# Shaping an antibody against a bacterial plasmid stabilization protein

The target is a bacterial plasmid stabilization protein, or possibly one domain of it. Its binding site is mostly helical and mixes nonpolar and acidic side chains, with contributions from a loop and a strand.

Target sequence: MTDYRFTSSALTELKQATLHYEEMENGLGGSFLDEVDATVARILADPNAWHPLSPRTRRCRTHRFPFGLPYQIRSTEILITAVMDLRRDPTRWKTLL

Starting antibody Fv, with heavy and light variable domains: VH: QVQLVQSGAEVKKPGASVKVSCKASGYMFIRKDIHWVRQAPGQGLEWMGYIMPAIDLTKYNEKFRGKATMTSDTSASTAYMELSSLRSDDTAVYYCARYTYFLGAFDYWGQGTTVTVSS VL: DIVMTQSPSTLSASVGDRVTITCKASQDIDTKLAWYQQKPGKAPKLLISDATSLQSGVPSRFSGSGSGTEFTLTISSLQPDDFATYFCQQSYTLPFTFGQGTKLEIK

In silico complex, binder last:
Amino acid sequence: MTDYRFTSSALTELKQATLHYEEMENGLGGSFLDEVDATVARILADPNAWHPLSPRTRRCRTHRFPFGLPYQIRSTEILITAVMDLRRDPTRWKTLL
Amino acid sequence: QVQLVQSGAEVKKPGASVKVSCKASGYMFIRKDIHWVRQAPGQGLEWMGYIMPAIDLTKYNEKFRGKATMTSDTSASTAYMELSSLRSDDTAVYYCARYTYFLGAFDYWGQGTTVTVSS
Amino acid sequence: DIVMTQSPSTLSASVGDRVTITCKASQDIDTKLAWYQQKPGKAPKLLISDATSLQSGVPSRFSGSGSGTEFTLTISSLQPDDFATYFCQQSYTLPFTFGQGTKLEIK
């Protein structure tokens, strides 16, 4: 697979969302993590296929959860910059450029 | 690609403890749960519990509560299982395995760690 | 706890045979069942998930069927590499439980 990583803020958001879902229902946090993994795989398979947010940032949505993964294509890796709950404020991503 | 590599075989006396490690590579460690499964000599497979590294959550098969302690070190991409107050019937091969919720199954397994408890 | 009972415990067969291994659950587990192959001294290997879904890289002669309480693993034409022990496992509820295993031996 092409190299990728999460920023520290994206990692924090990932953990917070995972805990939220797991508190709602046993195993739901794990299912959310699986969906994030699938979303990263979609990004890696075709990094230019997904919705541009800015000149250097694109976003790929999860399928089963209301989340988006903004990312940047870097010279040696894909950088996931957030794990965003799309229900809260669809313009929040603009502060993550 | 995905690989789970466990620590080597251990020989212990009754009453001792042992800590088995399971180092993950080829995927982001916090995105999958790590489960532990034992297989006593000549026996089938027995699920012991798991850890969800993303939120440091553990759940145990009640049979092993108090016997097994599962932890992880996300900076080292490593899960651990410690067995305490070892008895001869704790002699078994101990596997770590990665769980995938979409599959409802263990898609990758460590090679196993043999723990032998003898006087 | 959900009890998983496999039959037969041991099966003798020849290369080319069609073999069937049965796994029964003590309660309805929907399709939350996996099949594993284990060779001596090796870790189990996932063959089938969700009762019927063949894992990537597993030969198409392996197939799974069933739902609810009764499940089968079928090998349509037995090959030398298939002599091993087979386990079913439910993932419907914790604790996860395995069948006692079916040892497939050369006749």
């Amino acid at each position: 697979m092409t190299d990728y990583r999460f920023t520290s803020s994206a990692l924090t958001e990932l953990k917070q969302a995972t805990l939220h879902y797991e508190e709602m229902e046993n195993g739901l946090g794990g299912s959310f993590l699986d969906e994030v993994d699938a979303t990263v795989a979609r990004i890696l398979a075709d990094p230019n296929a997904w919705h541009p947010l800015s000149p250097r940032t694109r976003r790929c949505r999860t399928h089963r959860f209301p989340f988006g993964l903004p990312y940047q294509i870097r010279s040696t890796e894909i950088l996931i910059t957030a794990v965003m709950d799309l229900r809260r404020d669809p313009t929040r991503w603009k502060t993550l450029l | 690609q995905v690989q789970l590599v466990q620590s080597g075989a251990e020989v212990k006396k009754p009453g001792a403890s042992v800590k088995v490690s399971c180092k993950a590579s080829g995927y982001m460690f916090i995105r999958k749960d790590i489960h532990w499964v034992r297989q006593a000599p000549g026996q089938g497979l027995e699920w012991m519990g798991y850890i969800m590294p993303a939120i440091d959550l553990t759940k145990y098969n009640e049979k092993f509560r108090g016997k097994a302690t599962m932890t992880s070190d996300t900076s080292a991409s490593t899960a651990y299982m410690e067995l305490s107050s070892l008895r001869s019937d704790d002699t078994a091969v101990y596997y770590c395995a990665r769980y995938t919720y979409f599959l409802g199954a263990f898609d990758y397994w460590g090679q196993g760690t043999t723990v032998t408890v003898s006087s | 706890d959900i009890v998983m009972t496999q039959s037969p415990s041991t099966l003798s067969a020849s290369v080319g045979d069609r073999v069937t291994i049965t796994c029964k659950a003590s309660q309805d587990i929907d399709t939350k069942l996996a099949w594993y192959q284990q060779k001596p001294g090796k870790a189990p290997k996932l063959l089938i998930s969700d009762a019927t879904s063949l894992q990537s890289g597993v030969p198409s002669r392996f197939s799974g069927s069933g739902s609810g309480t009764e499940f089968t693993l079928t090998i349509s034409s037995l090959q030398p590499d298939d002599f091993a022990t087979y386990f079913c496992q439910q993932s419907y509820t914790l604790p996860f439980t395995f069948g006692q295993g079916t040892k497939l031996e050369i006749k």

All structures and binding outcomes here come from computational prediction, and none has been measured. Numbering runs sequentially along each chain, and antibody residues are labelled by chain, heavy or light. Each step mutates the baseline, the best design so far, and only a predicted gain is carried forward.

## The CDR-H3 loop and target Asp34

What does heavy Tyr101→Leu do? It is predicted to bind far worse. The tyrosine lies against target Gly27, Gly30, Ser31 and Asp34, and makes a backbone hydrogen bond to Asp34. Glycines leave a shallow surface that a branched leucine may fit poorly, but the mutant cannot be placed reliably enough to check.

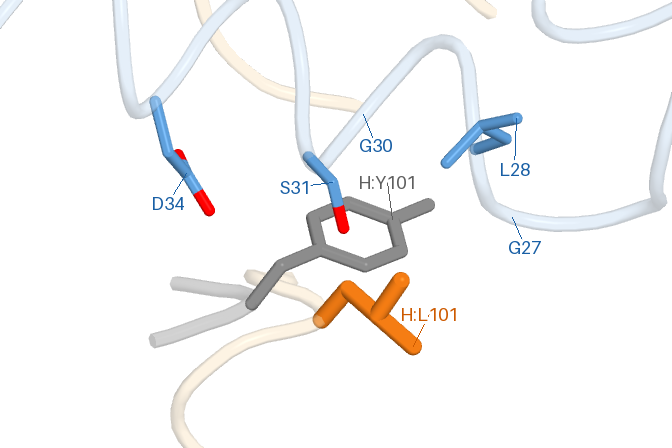
Heavy Tyr101→Leu is shown with the old side chain in gray, the new one in orange, and target Gly27, Gly30, Ser31 and Asp34 in blue. Each close-up shows one of several predicted models, with close polar atoms joined by dashes; the discussion ignores those that don't recur across predictions.

How does the neighbouring mutation, heavy Thr100→Asn, fare? It brings a predicted loss. Both side chains only graze target Asp34, while elsewhere heavy Arg31 trades its packing against target Tyr4 for target Val36. The contacts at position 100 do not explain the result.

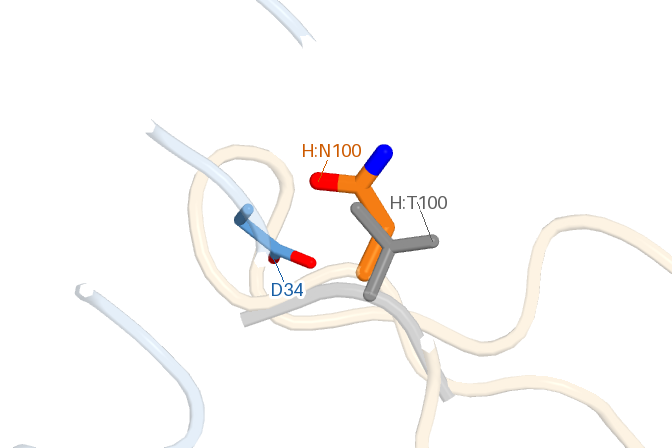
Heavy Thr100→Asn appears beside target Asp34.

## CDR-H2 along the helix

What happens with heavy Ile55→Asn/Leu57→Phe? The pair is predicted to destabilize the complex greatly. In the baseline, heavy Ile55 rests on target Thr18, Leu19 and Glu22, and heavy Leu57 also meets Glu22. The mutant has no dependable modelled position. A polar amide may be a poor partner for target Leu19, but the bulkier phenylalanine could also be responsible.

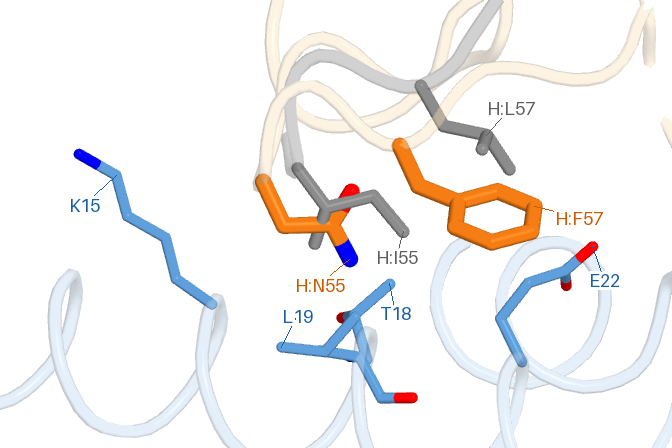
Heavy Ile55→Asn/Leu57→Phe is drawn with target Lys15, Thr18, Leu19 and Glu22.

What about heavy Ile55→Val alone? This design is predicted to bind worse. Valine, one carbon shorter, keeps target Thr18 and Leu19 but no longer reaches Glu22, which heavy Met52 now touches. Nonpolar character alone seems insufficient here, and the size and shape of isoleucine probably matter.

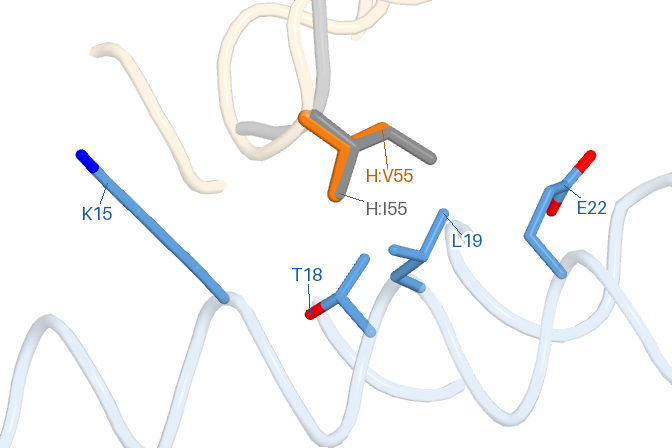
Heavy Ile55→Val is shown against target Lys15, Thr18, Leu19 and Glu22.

How does the complex respond to heavy Ala54→Leu? The result is a large predicted gain, and this design becomes the baseline. Alanine touches only target Leu33, whereas leucine also reaches Leu14, Lys15 and Thr18. Elsewhere, heavy Met52 picks up target Glu22 and heavy Met28 loses target Phe6. The likely benefit is that a largely nonpolar patch is better shielded from water.

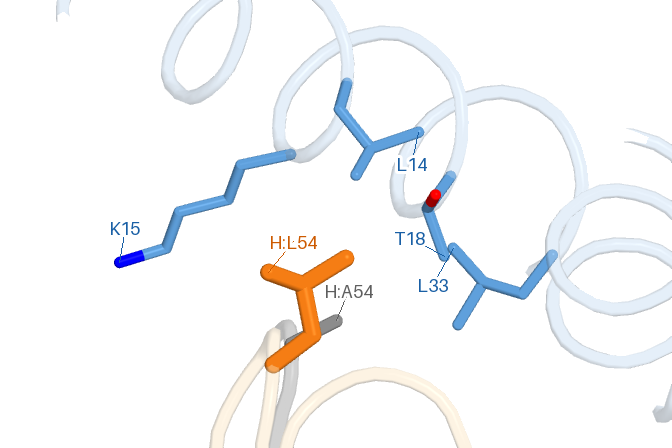
Heavy Ala54→Leu sits among target Leu14, Lys15, Thr18 and Leu33.

What follows from heavy Met52→Glu/Ile55→Phe? Predicted binding is far worse. The baseline sets heavy Met52 against target Glu22 and heavy Ile55 against target Thr18 and Leu19, but the mutant yields no trustworthy arrangement. Glutamate could repel target Glu22, and phenylalanine could crowd the helix. This step cannot separate the two effects.

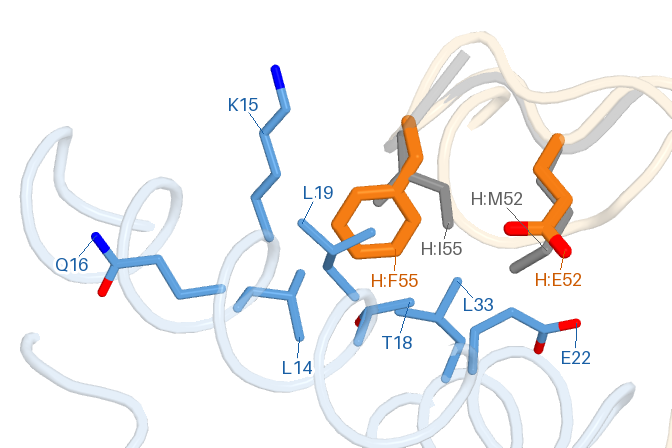
Heavy Met52→Glu/Ile55→Phe is laid onto the earlier design's pose, near target Thr18, Leu19, Glu22 and Leu33.

## The acidic patch at target Asp34 and Asp37

What does heavy Arg31→Leu/Phe102→His, spanning CDR-H1 and CDR-H3, do? It is predicted to bind far better, and both mutations join heavy Leu54 in the baseline. Arginine forms a salt bridge with target Asp37 and a hydrogen bond with target Tyr4, and packs against both. Leucine keeps only the packing against Asp37. Histidine retains the backbone hydrogen bond from position 102 to target Asp34 and also bonds to it through its side chain. This step alone cannot credit either mutation.

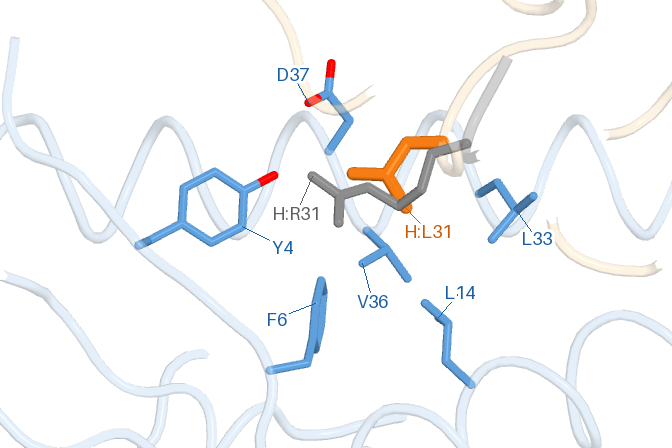
Heavy Arg31→Leu is shown with target Tyr4, Phe6, Leu14, Leu33, Val36 and Asp37.

What if heavy His102→Phe restores the original ring? Predicted binding stays about the same, so the baseline keeps histidine. The side-chain hydrogen bond to target Asp34 disappears, the backbone bond remains, and heavy Leu57 gains contact with target Glu22. This points to heavy Arg31→Leu as the main source of the previous predicted gain. Its reduced contacts do not explain why, though leucine may be easier than a charged arginine to bury beside nonpolar target residues.

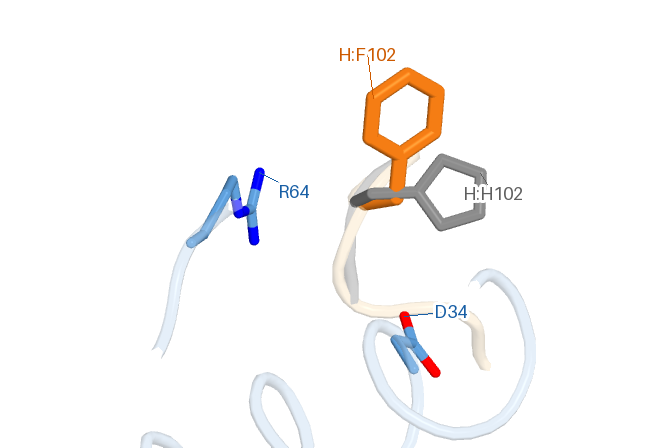
Heavy His102→Phe appears with target Asp34 and Arg64.

## The nonpolar patch and the glycine-rich surface

Does heavy Leu54→Ile make a difference? The prediction is essentially unchanged, and leucine stays. Isoleucine reaches the same target residues: Leu14, Lys15, Thr18 and Leu33. Heavy Met52 shifts from target Glu22 to Leu33, while heavy Leu57 takes up Glu22. The patch appears to accept either branching pattern.

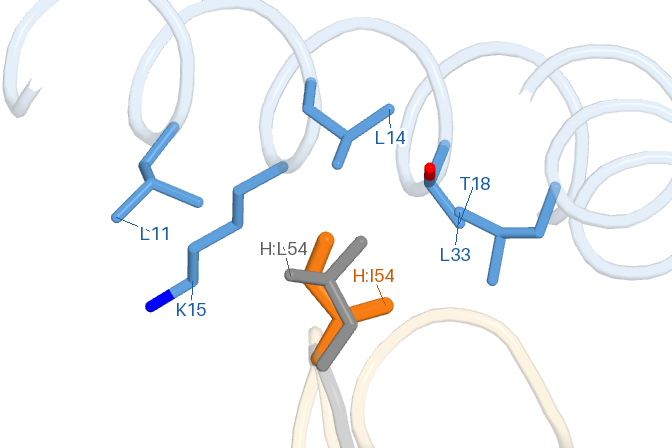
Heavy Leu54→Ile is drawn among target Leu11, Leu14, Lys15, Thr18 and Leu33.

How does heavy Ile55→Tyr/Tyr101→Arg compare? It gives a large predicted loss. The new tyrosine still meets target Thr18 and Leu19. Arginine keeps target Gly30 and Asp34 and forms a backbone hydrogen bond to Asp34, but gives up Gly27 and Ser31. Heavy Met52 also loses target Glu22, and heavy His102 loses its side-chain bond to Asp34. The fit seems disturbed across both loops, and neither mutation can be singled out.

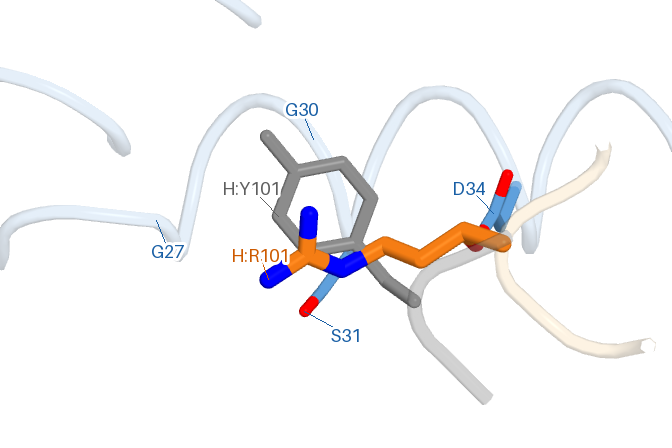
Heavy Tyr101→Arg is shown beside target Gly27, Gly30, Ser31 and Asp34.

What comes of heavy Leu54→Pro? It is predicted to bind about as well as the baseline, which keeps leucine. Proline retains only target Leu33, losing Leu14, Lys15 and Thr18. However, heavy Ile30 and Leu31 now reach target Leu14, and heavy Met52 reaches Leu33. Neighbouring side chains may therefore share the job of covering this patch.

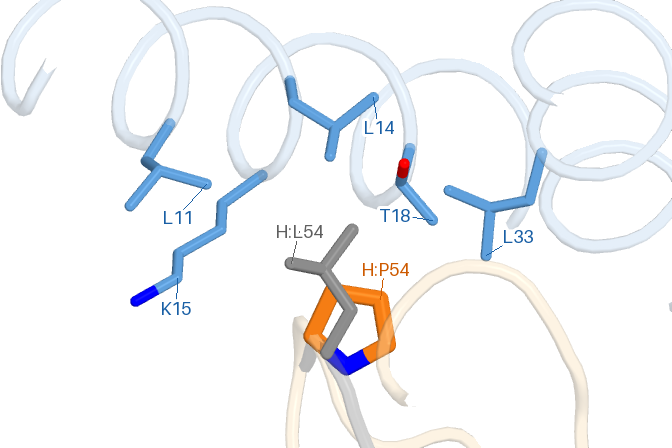
Heavy Leu54→Pro appears with target Leu11, Leu14, Lys15, Thr18 and Leu33.

And what of a proline in CDR-H3, heavy Tyr101→Pro? There is no clear predicted change, so tyrosine remains. Proline loses target Gly27 but still lies against Gly30, Ser31 and Asp34. An aromatic ring is apparently optional in this baseline. Given the earlier predicted loss with leucine, close fit or loop shape may matter more than size, although that step uses a different baseline.

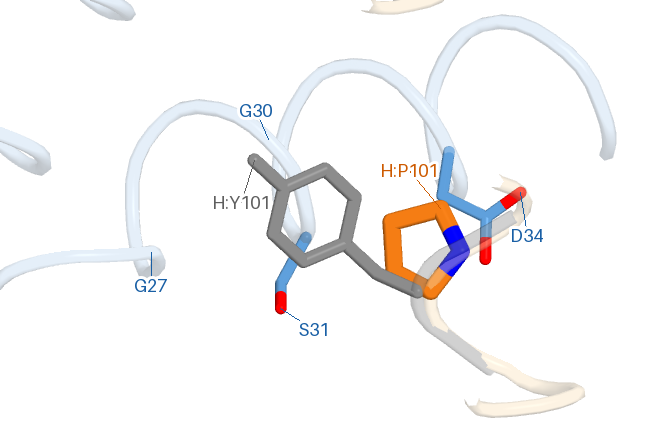
Heavy Tyr101→Pro is drawn against target Gly27, Gly30, Ser31 and Asp34.

## Side chains around target Asp34

What is the effect of heavy Thr100→Val? Modelled binding holds level. Valine replaces the threonine hydroxyl with a methyl group, and both residues merely brush target Asp34. The hydroxyl seems to contribute little.

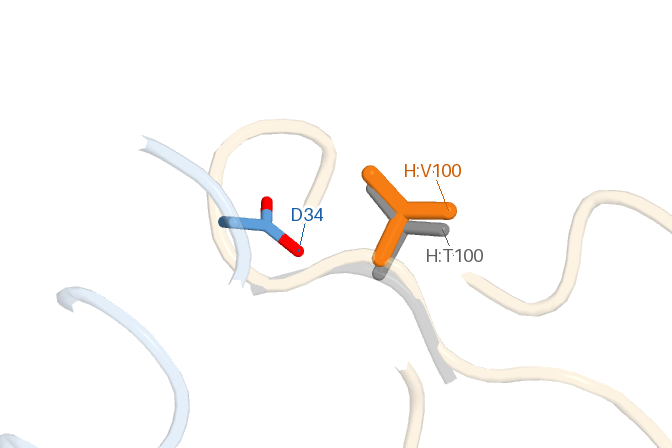
Heavy Thr100→Val is shown next to target Asp34.

Does a positive charge, through heavy Thr100→Lys, alter the outcome? Neither a gain nor a loss is predicted. Like threonine, lysine hardly meets target Asp34, and no salt bridge appears. Placing opposite charges near each other does not ensure that they pair. Threonine stays in the baseline.

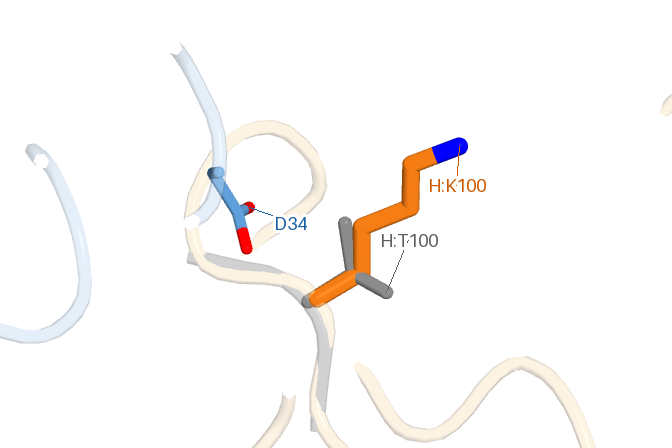
Heavy Thr100→Lys appears alongside target Asp34.

How about heavy His102→Arg? The complex is predicted to be about equally stable, and histidine is retained. Arginine keeps the backbone hydrogen bond to target Asp34 but loses the side-chain bond. Phenylalanine, histidine and arginine all share that backbone contact, which may explain their similar outcomes.

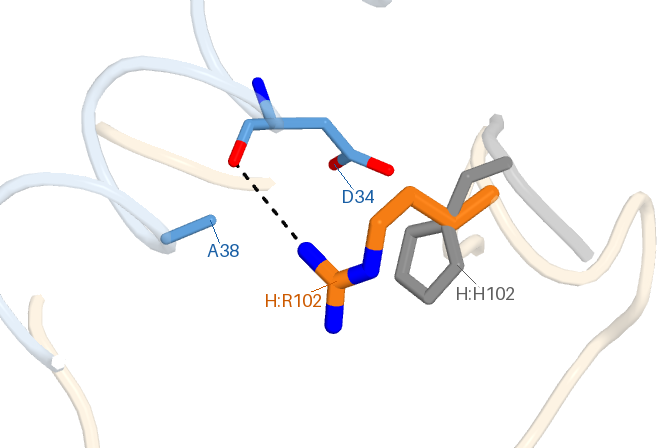
Heavy His102→Arg is drawn with target Asp34 and Ala38.

## CDR-H2 across the helices and loop

What does heavy Met52→Leu change? Predicted binding hardly moves, and methionine stays. Methionine leans on target Glu22, whereas leucine contacts target Leu33. Heavy Leu57 takes over at Glu22, so the rearranged contacts may balance out.

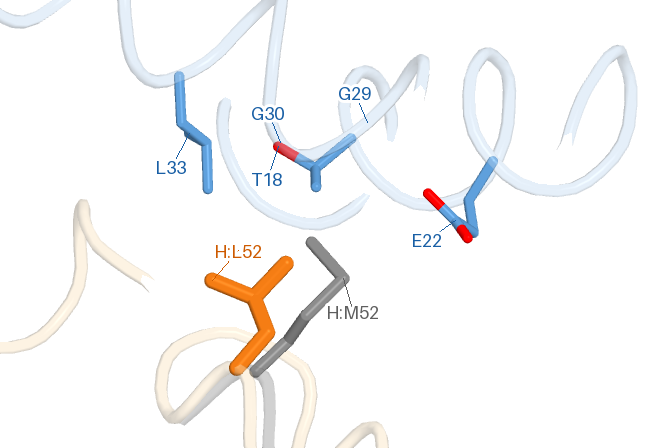
Heavy Met52→Leu is shown among target Thr18, Glu22, Gly29, Gly30 and Leu33.

How does heavy Lys59→Asn fare? It is predicted to bind much like the baseline, which retains lysine. The hydrogen bond from lysine to target Asn26 gives way to a glancing contact from the shorter asparagine. That bond seems to add little, perhaps because water can satisfy the same groups.

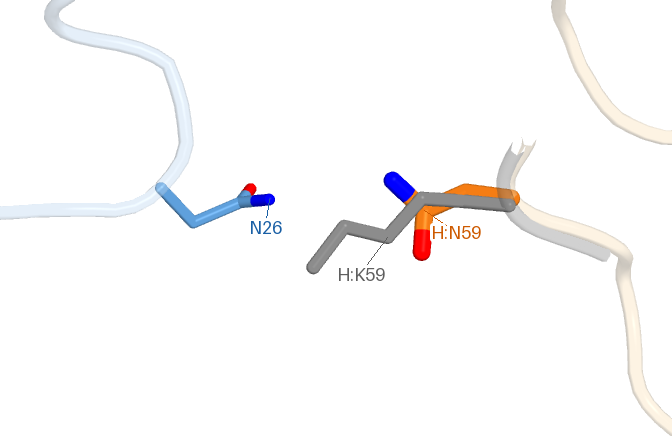
Heavy Lys59→Asn appears beside target Asn26.

What results from heavy Leu54→Glu/Ile55→Gln? The pair is predicted to destabilize the complex and is not kept. Glutamate gives up leucine's packing against target Leu14, Lys15, Thr18 and Leu33, only skimming Lys15 despite their opposite charges. Glutamine preserves isoleucine's contacts with target Thr18 and Leu19. Polar groups probably suit this surface poorly, though each mutation's share is unknown.

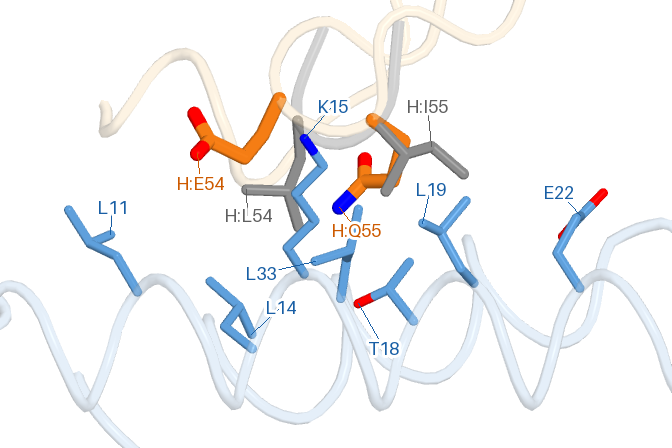
Heavy Leu54→Glu/Ile55→Gln is drawn with target Leu14, Lys15, Thr18, Leu19 and Leu33.

## The whole interface

The best design carries heavy Arg31→Leu/Ala54→Leu/Phe102→His with an unchanged light chain. It is predicted to bind far better than the starting antibody, and its interface is modelled with confidence.

Final sequence: VH: QVQLVQSGAEVKKPGASVKVSCKASGYMFILKDIHWVRQAPGQGLEWMGYIMPLIDLTKYNEKFRGKATMTSDTSASTAYMELSSLRSDDTAVYYCARYTYHLGAFDYWGQGTTVTVSS VL: DIVMTQSPSTLSASVGDRVTITCKASQDIDTKLAWYQQKPGKAPKLLISDATSLQSGVPSRFSGSGSGTEFTLTISSLQPDDFATYFCQQSYTLPFTFGQGTKLEIK

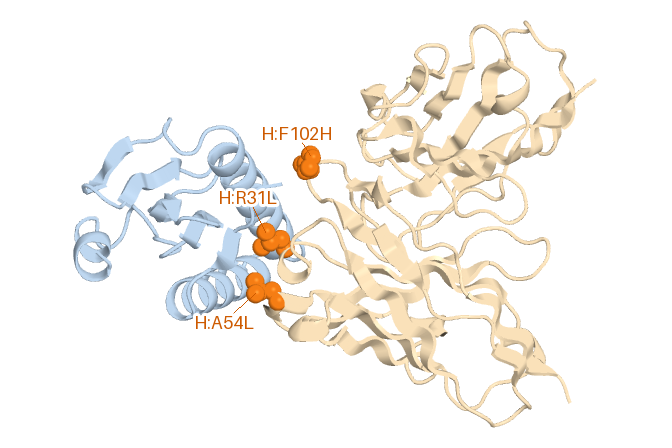
The final complex shows the target in pale blue and the antibody in pale orange, with side chains that differ from the start as orange spheres.

The predictions favor nonpolar coverage of the target's helical face by the heavy chain. Leucine or isoleucine at heavy 54 covers target Leu14, Lys15, Thr18 and Leu33, and proline is tolerated as its neighbours fill in. Isoleucine is the preferred residue among those tried at heavy 55, over target Thr18 and Leu19. At heavy 31, leucine is favored over arginine despite the lost salt bridge.

At the acidic patch, the favored design keeps salt bridges from heavy Lys32 to target Asp34 and Asp37, though no step tests them, and a backbone hydrogen bond from heavy 102 to Asp34. Tyrosine or proline at heavy 101 suits the shallow surface around target Gly30. There is latitude elsewhere in the heavy chain: methionine or leucine at 52, lysine or asparagine at 59, threonine, valine or lysine at 100, and histidine, phenylalanine or arginine at 102.

The predictions argue against valine at heavy 55, asparagine at heavy 100 and leucine at heavy 101, at least in the starting design. They also disfavor every tested pair that puts a polar or aromatic residue at heavy 55, including those that bring glutamate to heavy 52 or 54.